Interviewer: What is the target?

Designer: An amidohydrolase from Mycobacteriaceae, possibly just one domain of it. The site consists of two helical stretches and the loop between them.

Interviewer: The target's sequence is: MTVGIGLAGVHVLRGRDEGDSFQQGYELGRRVVHLVEDGTSPQTACETMVWADQIGRGARYSRAEVQARTAGCLEAVSDVTER

The starting antibody Fv is: VH: QVQLQQSGAELVKPGASVKLSCKASGYTFTKYNIYWVKQRPGQGLEWIGEINLKRDSTNFNEKFKSKATLTVDKSSSTAYMQLSSLTSEDSAVYYCTRGGDTQYWGQGTLVTVSA VL: DIQMTQSPASLSVSVGETVTITCRASENIYNFLAWYQQKQGKSPQLLVYAFHALADGVPSRFSGSGSGTQYSLKINSLQSEDFGSYYCQHYLKSPRTFGGGTKLEIK

The predicted pose of the binder on its target:
């Protein structure tokens, strides 16, 4: 039982929910802020990083998980570049 | 039209310094990083460093950290690179370029270091 | 620093042939890879970014592929205007190093 924001879960489990995926995407977004500040579009930077992260982990994320990770990444970028 | 107009060719003596300019037009100057690239005759491209105009910060390839100094004049939309303690190894074309998805390059400035 | 190893250093090919240029990174660059074309006496021009996305105005005979540490640029049905030098560059982090280049010549 996990809160949908990815922050309240204390259970150690294999599965991931969309809230957990959002937070993991947020962490990826922190890694691409400098590219967006350079002028790379947020969408391109985030999609590229999420795809590469999935391949590098050997993971097969669902469409919903990919979308949540991308949304988290975009939020992280927005939080820094919109300040 | 986005343009990066670089200063003219330089002929300088070993041990001197030179300051190259890159005047930007056609876009909001502070929204993009400016990079500098070295190309010796018949050789490949080397990334020198960048200046981030939002943070007023620089990053360098370690090879060039003591050789190059990057500055900007935001009021004139002009980026500068100063090269110090010149040797024949510094003879090259130097490009400025703008970051982002659609990259733009200056026309290059030839620096010739000759005794 | 991430080192980029590009091969081959040169190619002699005829118009209409298909060529592939490869680039290997010393560590994972997370698909943040660009390809540039430089014609003799001109500034480099962006062809590909984000490993596979074509820059505006670049013909579809160019394509980028790869992942992780290995990337390729493919030019199908080579045209006379495609001759020149080609460079890969990673832009995951600074320094944004270039590959050594590939000179593509008419033969």
């Amino acid at each position: 039982m996990t809160v949908g924001i990815g922050l309240a879960g204390v259970h150690v489990l294999r599965g991931r929910d969309e809230g957990d995926s959002f937070q993991q995407g947020y962490e990826l977004g922190r890694r691409v802020v400098h590219l967006v500040e350079d002028g790379t579009s947020p969408q391109t930077a985030c999609e590229t990083m999420v795809w590469a992260d999935q391949i590098g982990r050997g993971a097969r994320y669902s469409r919903a998980e990919v979308q949540a990770r991308t949304a988290g990444c975009l939020e992280a970028v927005s939080d820094v570049t919109e300040r | 039209q986005v343009q990066l107009q670089q200063s003219g060719a330089e002929l300088v003596k070993p041990g001197a310094s030179v300051k190259l300019s890159c005047k930007a037009s056609g876009y909001t100057f502070t929204k993009y990083n400016i990079y500098w690239v070295k190309q010796r005759p018949g050789q490949g491209l080397e990334w020198i460093g960048e200046i981030n105009l939002k943070r007023d910060s620089t990053n360098f390839n370690e090879k060039f950290k003591s050789k190059a100094t990057l500055t900007v004049d935001k009021s004139s939309s002009t980026a500068y690179m100063q090269l110090s303690s010149l040797t024949s190894e510094d003879s090259a074309v130097y490009y400025c370029t703008r970051g982002g998805d659609t990259q733009y390059w200056g026309q290059g400035t030839l620096v010739t270091v000759s005794a | 620093d991430i080192q980029m190893t590009q091969s081959p250093a040169s190619l002699s090919v005829s118009v209409g042939e298909t060529v592939t240029i490869t680039c290997r990174a010393s560590e994972n660059i997370y698909n943040f890879l660009a390809w540039y074309q430089q014609k003799q006496g001109k500034s480099p021009q962006l062809l590909v970014y984000a490993f596979h996305a074509l820059a505006d105005g670049v013909p579809s005979r160019f394509s980028g592929s790869g992942s992780g540490t290995q990337y390729s640029l493919k030019i199908n049905s080579l045209q006379s205007e495609d001759f020149g030098s080609y460079y890969c560059q990673h832009y995951l982090k600074s320094p944004r190093t270039f590959g050594g280049g590939t000179k593509l010549e008419i033969k």

How should I read your answers?

Designer: Every structure and binding outcome here comes from computation, and none is measured. H: and L: mark the antibody's heavy and light chains, each numbered sequentially, and unprefixed residues belong to the target.

Interviewer: The first round puts threonine in place of H:Tyr32, which rests against Gly39, and isoleucine in place of L:Asn31, which touches Ala52. How would binding shift?

Designer: It would probably weaken greatly, with no reliable pose emerging. Both newcomers branch close to the backbone and may fit these CDR1 loops poorly, but their effects can't be separated.

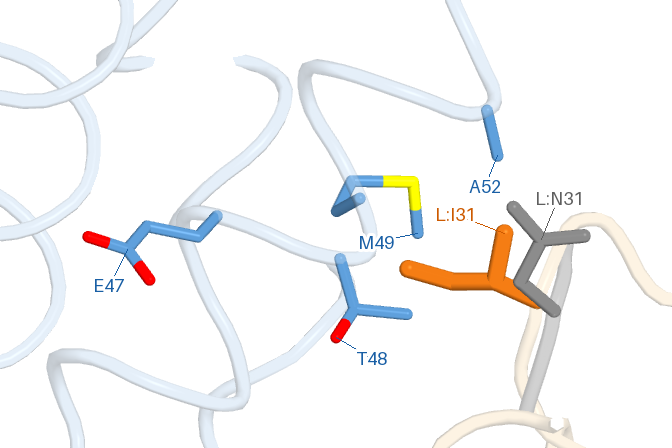
Isoleucine in place of L:Asn31, overlaid on the earlier pose near Thr48 and Ala52, with the old side chain gray, the new one orange and target residues blue. Each close-up shows one of several predicted models, with close polar atoms joined by dashes; the discussion ignores those that don't recur across predictions.

Interviewer: L:Phe32, in CDR-L1, lies against Val32, Leu35, Ala45, Thr48 and Met49. Would tryptophan there compromise the hold?

Designer: Yes, it likely would. Tryptophan keeps Leu35, Ala45 and Thr48 but loses Val32 and Met49. The larger ring seems to fit this mostly hydrophobic patch less well.

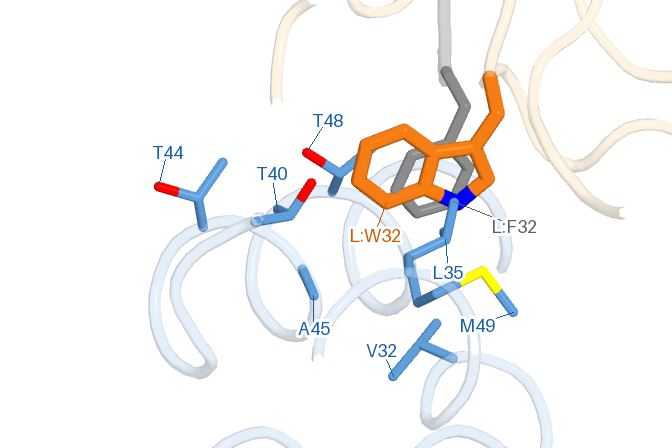
Tryptophan in place of L:Phe32, with Val32, Leu35, Ala45, Thr48 and Met49.

Interviewer: Take lysine in place of H:Tyr32, beside Gly39, and tyrosine in place of L:Arg96, which forms a salt bridge with Asp38. Does that damage binding?

Designer: Predicted binding suffers badly, and the complex has no dependable pose. Removing Asp38's positive partner is a plausible cause, though losing the ring against Gly39 could matter too.

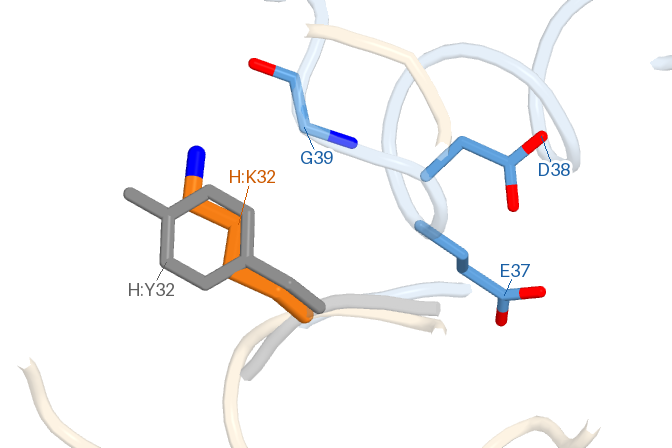
Lysine in place of H:Tyr32, with Glu37, Asp38 and Gly39.

Interviewer: Next come arginine in place of H:Gly99, tyrosine in place of H:Gly100 and threonine in place of L:Ala50. H:Gly99 grazes Asp38, H:Gly100 hydrogen-bonds to it through the backbone, and L:Ala50 brushes Thr44 and Thr48. Does the variant hold on as well?

Designer: No, it is expected to hold far less well, and its placement is uncertain. Glycines let CDR-H3 approach closely, so bulky replacements may crowd it, although the threonine could contribute.

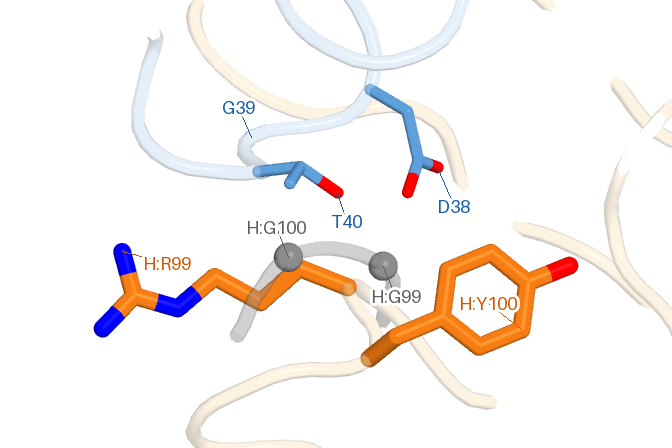
Arginine and tyrosine in place of H:Gly99 and H:Gly100, overlaid on the earlier pose near Asp38, Gly39 and Thr40.

Interviewer: Consider aspartate in place of H:Tyr32, histidine in place of H:Gly100 and glutamate in place of L:Phe51. The old residues contact Gly39, Asp38 and Trp51, respectively. Which binds more strongly, this or the best design so far?

Designer: The best design so far, by a wide predicted margin. The variant finds no convincing pose. Swapping two packing rings for acids while enlarging the glycine offers several possible causes.

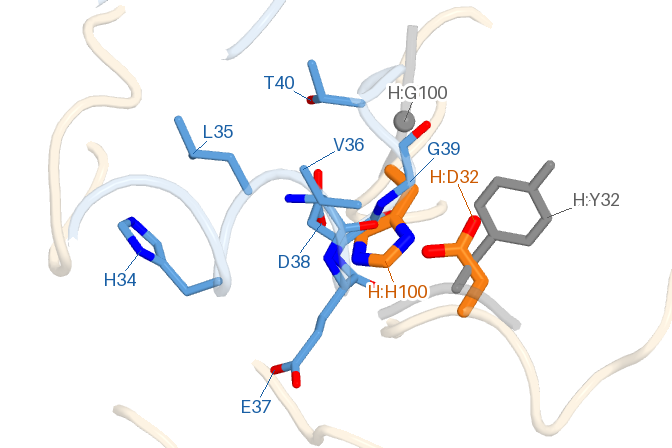
Aspartate in place of H:Tyr32 and histidine in place of H:Gly100, overlaid on the earlier pose near Glu37, Asp38 and Gly39.

Interviewer: H:Arg55, in CDR-H2, forms a salt bridge with Glu37. Proline in its place: keep or toss?

Designer: Toss, as modelled binding worsens. Proline makes no lasting contact with the target. The missing charge pair is the likely reason, and proline may also constrain the loop.

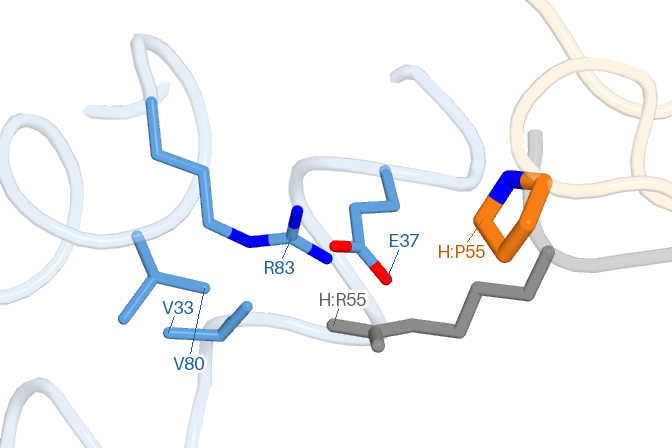
Proline in place of H:Arg55, with Val33, Glu37 and Arg83.

Interviewer: In CDR-L3, L:Leu92 has a backbone hydrogen bond to His34, and L:Arg96 pairs with Asp38. What happens with phenylalanine in place of the leucine and valine in place of the arginine?

Designer: Binding would probably fall sharply, and no pose is trustworthy. Both variants lacking L:Arg96 fare this way, which suggests its salt bridge matters, but each carries another mutation.

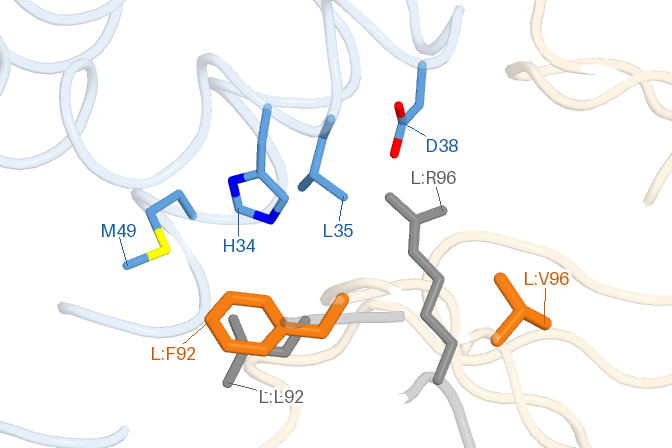
Phenylalanine in place of L:Leu92 and valine in place of L:Arg96, with His34, Leu35 and Asp38.

Interviewer: This round has histidine in place of H:Asn33, serine in place of L:Tyr30 and valine in place of L:Phe51. The asparagine touches Asp38, the tyrosine Met49 and Ala52, and the phenylalanine Trp51. Is the hold compromised?

Designer: Likely, yes, despite new hydrogen bonds. Histidine bonds to Glu37's backbone and packs against Glu37 and Asp38. Serine bonds to Arg31 and keeps Met49 but loses Ala52, while valine still touches Trp51. L:Asn31 gains Trp51, and L:Phe32 loses Ala45. Perhaps the gains don't repay the loss of two aromatic rings.

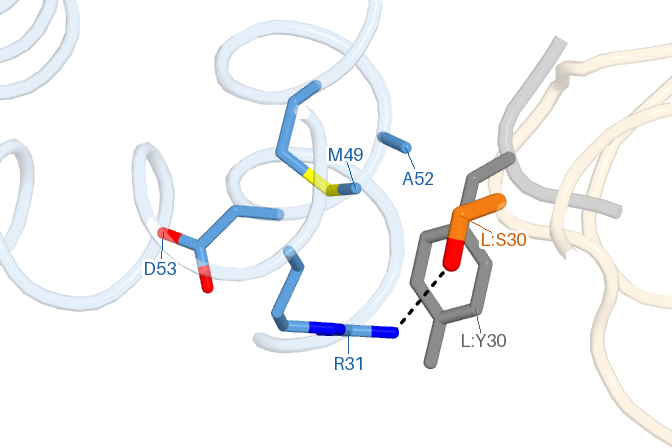
Serine in place of L:Tyr30, with Arg31, Met49 and Ala52.

Interviewer: H:Asp101, in CDR-H3, sits against Thr40 and hydrogen-bonds to Ser41's backbone. Does glycine in its place do damage?

Designer: It does, severely in the prediction, leaving no reliable pose. A third consecutive glycine removes the side chain and may make the loop too flexible. That doesn't show that the negative charge itself is needed.

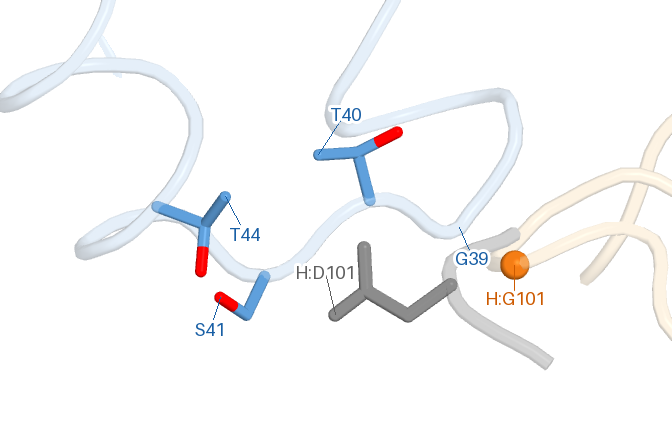
Glycine in place of H:Asp101, overlaid on the earlier pose near Thr40, Ser41 and Thr44.

Interviewer: With only proline in place of H:Gly100, whose backbone bonds to Asp38, does the antibody hold on as well?

Designer: No, the computed hold is far weaker and the pose unresolved. Proline lacks a backbone NH and restricts the loop's shape. Together with the tyrosine and histidine variants, this suggests the close approach to Asp38 depends on glycine.

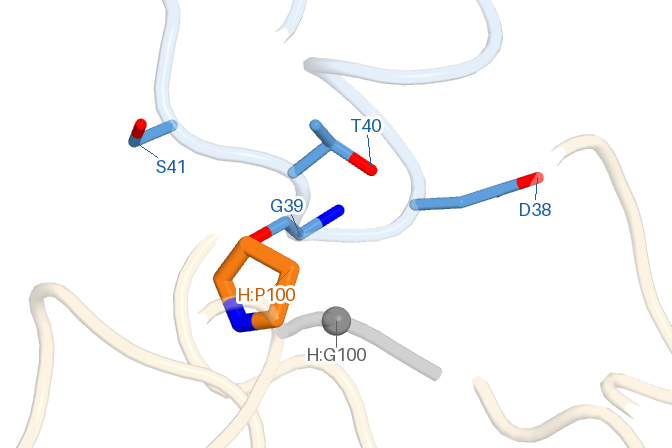
Proline in place of H:Gly100, with Asp38, Gly39 and Thr40.

Interviewer: Now aspartate in place of H:Lys31, methionine in place of H:Leu53 and arginine in place of L:Lys93. The lysines just brush Glu37 and His34, respectively, and the leucine has no regular contact. How does this rank against the best design so far?

Designer: The variant appears stronger, so all three carry forward. Aspartate grazes Glu37 and Gly39, arginine grazes His34, and methionine stays clear. Elsewhere, H:Asn52 gains a hydrogen bond to Glu37 and H:Arg55 packs against it, while L:Phe51 leaves Trp51. The benefit may be indirect, through a better-seated CDR-H2, and no single mutation can be credited.

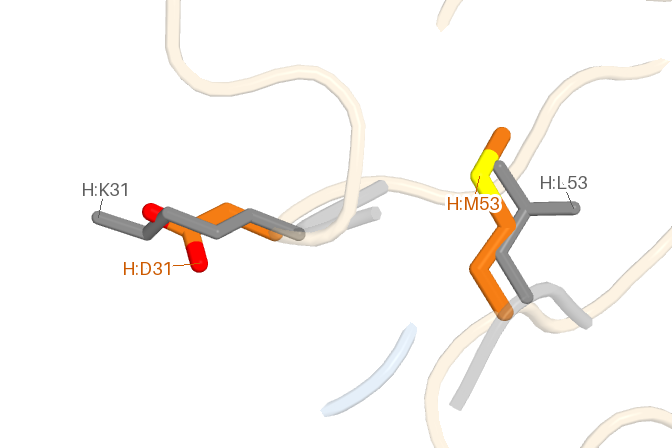
Aspartate in place of H:Lys31 and methionine in place of H:Leu53, with no target residue near enough to draw.

Interviewer: Arginine in place of H:Asn52, which now hydrogen-bonds to Glu37: keep or toss?

Designer: Keep, because predicted binding improves. Yet the arginine has no steady contact with the target. H:Asp101 gains packing against Thr44, and H:Arg55 loses its packing against Glu37. Positive charge near that acidic stretch might help, but the contacts don't explain the result.

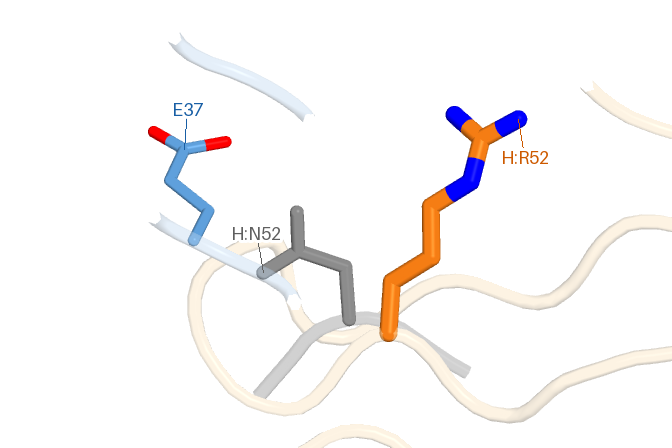
Arginine in place of H:Asn52, with Glu37.

Interviewer: H:Asp101 now touches Thr40 and Thr44 and hydrogen-bonds to Ser41, while L:Leu92 has its backbone bond to His34. How would binding shift with serine in place of H:Asp101 and aspartate in place of L:Leu92?

Designer: It would probably strengthen, and this becomes the best design so far. Serine makes a backbone hydrogen bond to Thr40. The new aspartate keeps the His34 bond and adds a salt bridge with Arg31. The pose shifts: H:Lys54 bonds to Val36's backbone, L:Phe32 gains Arg31 and His34 but loses Thr48, and L:Tyr30 leaves Met49 and Ala52. The new charge pair is a plausible contributor, though neither mutation is tested alone.

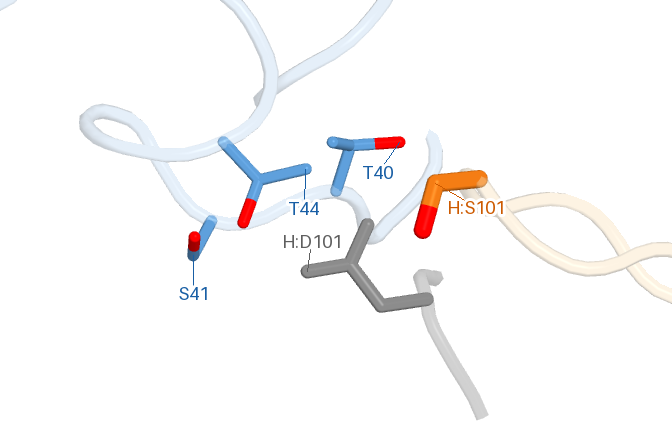
Serine in place of H:Asp101, with Thr40, Ser41 and Thr44.

Interviewer: Would tyrosine in place of H:Arg55, still paired with Glu37, compromise the hold?

Designer: It likely would. Tyrosine hydrogen-bonds to Glu37 and packs against it, but the salt bridge goes, as does H:Lys54's bond to Val36. With both proline and tyrosine falling short, positive charge seems to matter here.

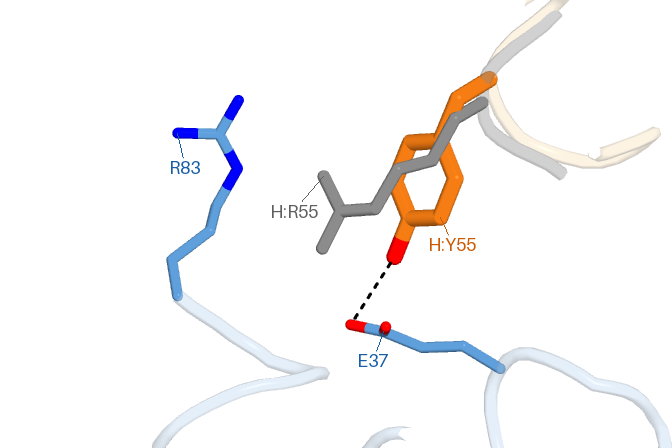
Tyrosine in place of H:Arg55, with Glu37 and Arg83.

Interviewer: The framework residue L:Tyr49 now rests on Thr48, and L:Ala53 in CDR-L2 on Trp51. Is binding harmed by valine in place of the tyrosine and serine in place of the alanine?

Designer: Yes, modelled binding drops steeply. Valine has no steady contact, and serine only skims Thr48 and Trp51. H:Gly100 gains a backbone bond to Thr40, but H:Ser101 loses its own, H:Lys54 loses Val36 and L:Phe32 loses His34. Poorer packing on this helix may unsettle the wider interface.

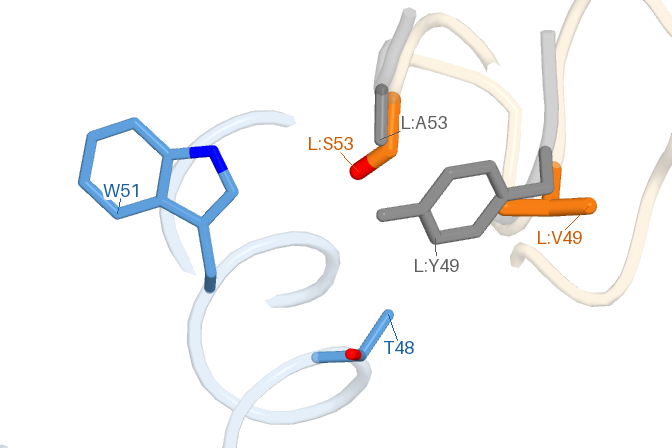
Valine in place of L:Tyr49 and serine in place of L:Ala53, with Thr48 and Trp51.

Interviewer: Take valine in place of L:Phe32, glutamate in place of L:Ala50 and tyrosine in place of L:Phe51. L:Phe32 covers Arg31, Val32, His34, Leu35 and Met49. L:Ala50 skims Thr48, Met49, Trp51 and Ala52, and L:Phe51 meets Ala52, Ile55 and Gly56. Does this hold on as well?

Designer: No, it is predicted to hold far less well, with no credible pose. Shrinking the central ring or pushing a charge against a largely nonpolar helix could each be responsible, and the tyrosine's share is unknown.

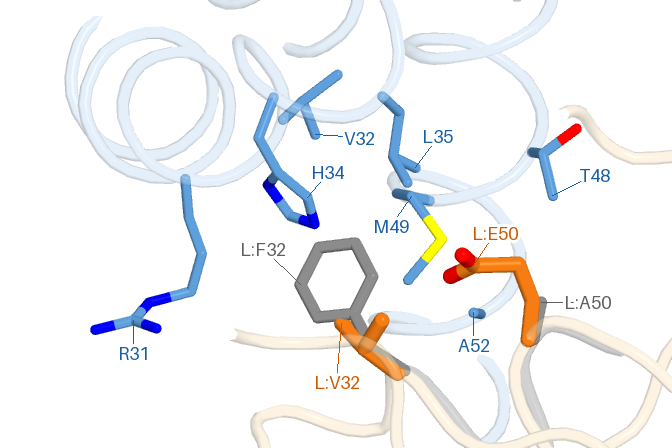
Valine in place of L:Phe32 and glutamate in place of L:Ala50, overlaid on the earlier pose near Val32, Leu35, Thr48 and Met49.

Interviewer: Which design is best overall?

Designer: The one carrying H:Asp31, H:Arg52, H:Met53, H:Ser101, L:Asp92 and L:Arg93. It is predicted to bind far better than the start, with a confidently modelled interface.

Its sequence is: VH: QVQLQQSGAELVKPGASVKLSCKASGYTFTDYNIYWVKQRPGQGLEWIGEIRMKRDSTNFNEKFKSKATLTVDKSSSTAYMQLSSLTSEDSAVYYCTRGGSTQYWGQGTLVTVSA VL: DIQMTQSPASLSVSVGETVTITCRASENIYNFLAWYQQKQGKSPQLLVYAFHALADGVPSRFSGSGSGTQYSLKINSLQSEDFGSYYCQHYDRSPRTFGGGTKLEIK

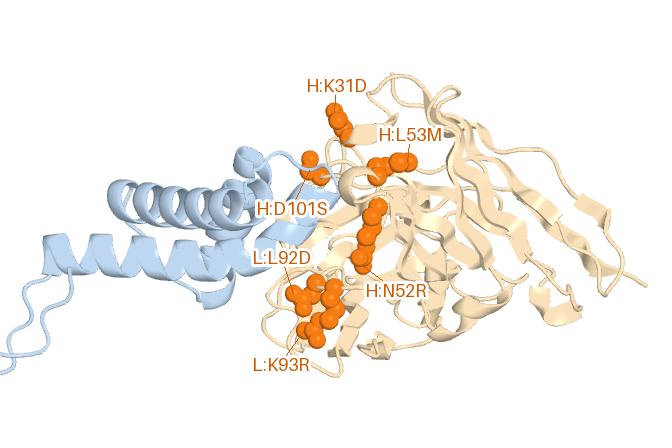
The whole final complex, with the target pale blue, the binder pale orange and side chains that differ from the start as orange spheres.

Interviewer: So what does this target want from a binder?

Designer: The predictions favor matching its charges: H:Arg55 for Glu37, L:Arg96 for Asp38 and L:Asp92 for Arg31, with the clearest evidence for H:Arg55. Asp38 also takes hydrogen bonds from H:Asn33, H:Tyr35 and the backbone of H:Gly100. Along the adjoining loop, H:Tyr32 rests on Gly39, and a small polar residue works at H:101.

On the helices, they favor phenylalanine at L:32, against Val32, Leu35 and Met49. L:Tyr49, L:Phe51, L:His52 and L:Ala53 supply rings and a small nonpolar side chain for the face running from Thr48 to Gly56, though their individual shares are unresolved.

They argue against replacing H:Gly100, putting glycine at H:101, resizing L:Phe32, removing the arginines that meet the acids, or trading aromatic packing for small or acidic side chains.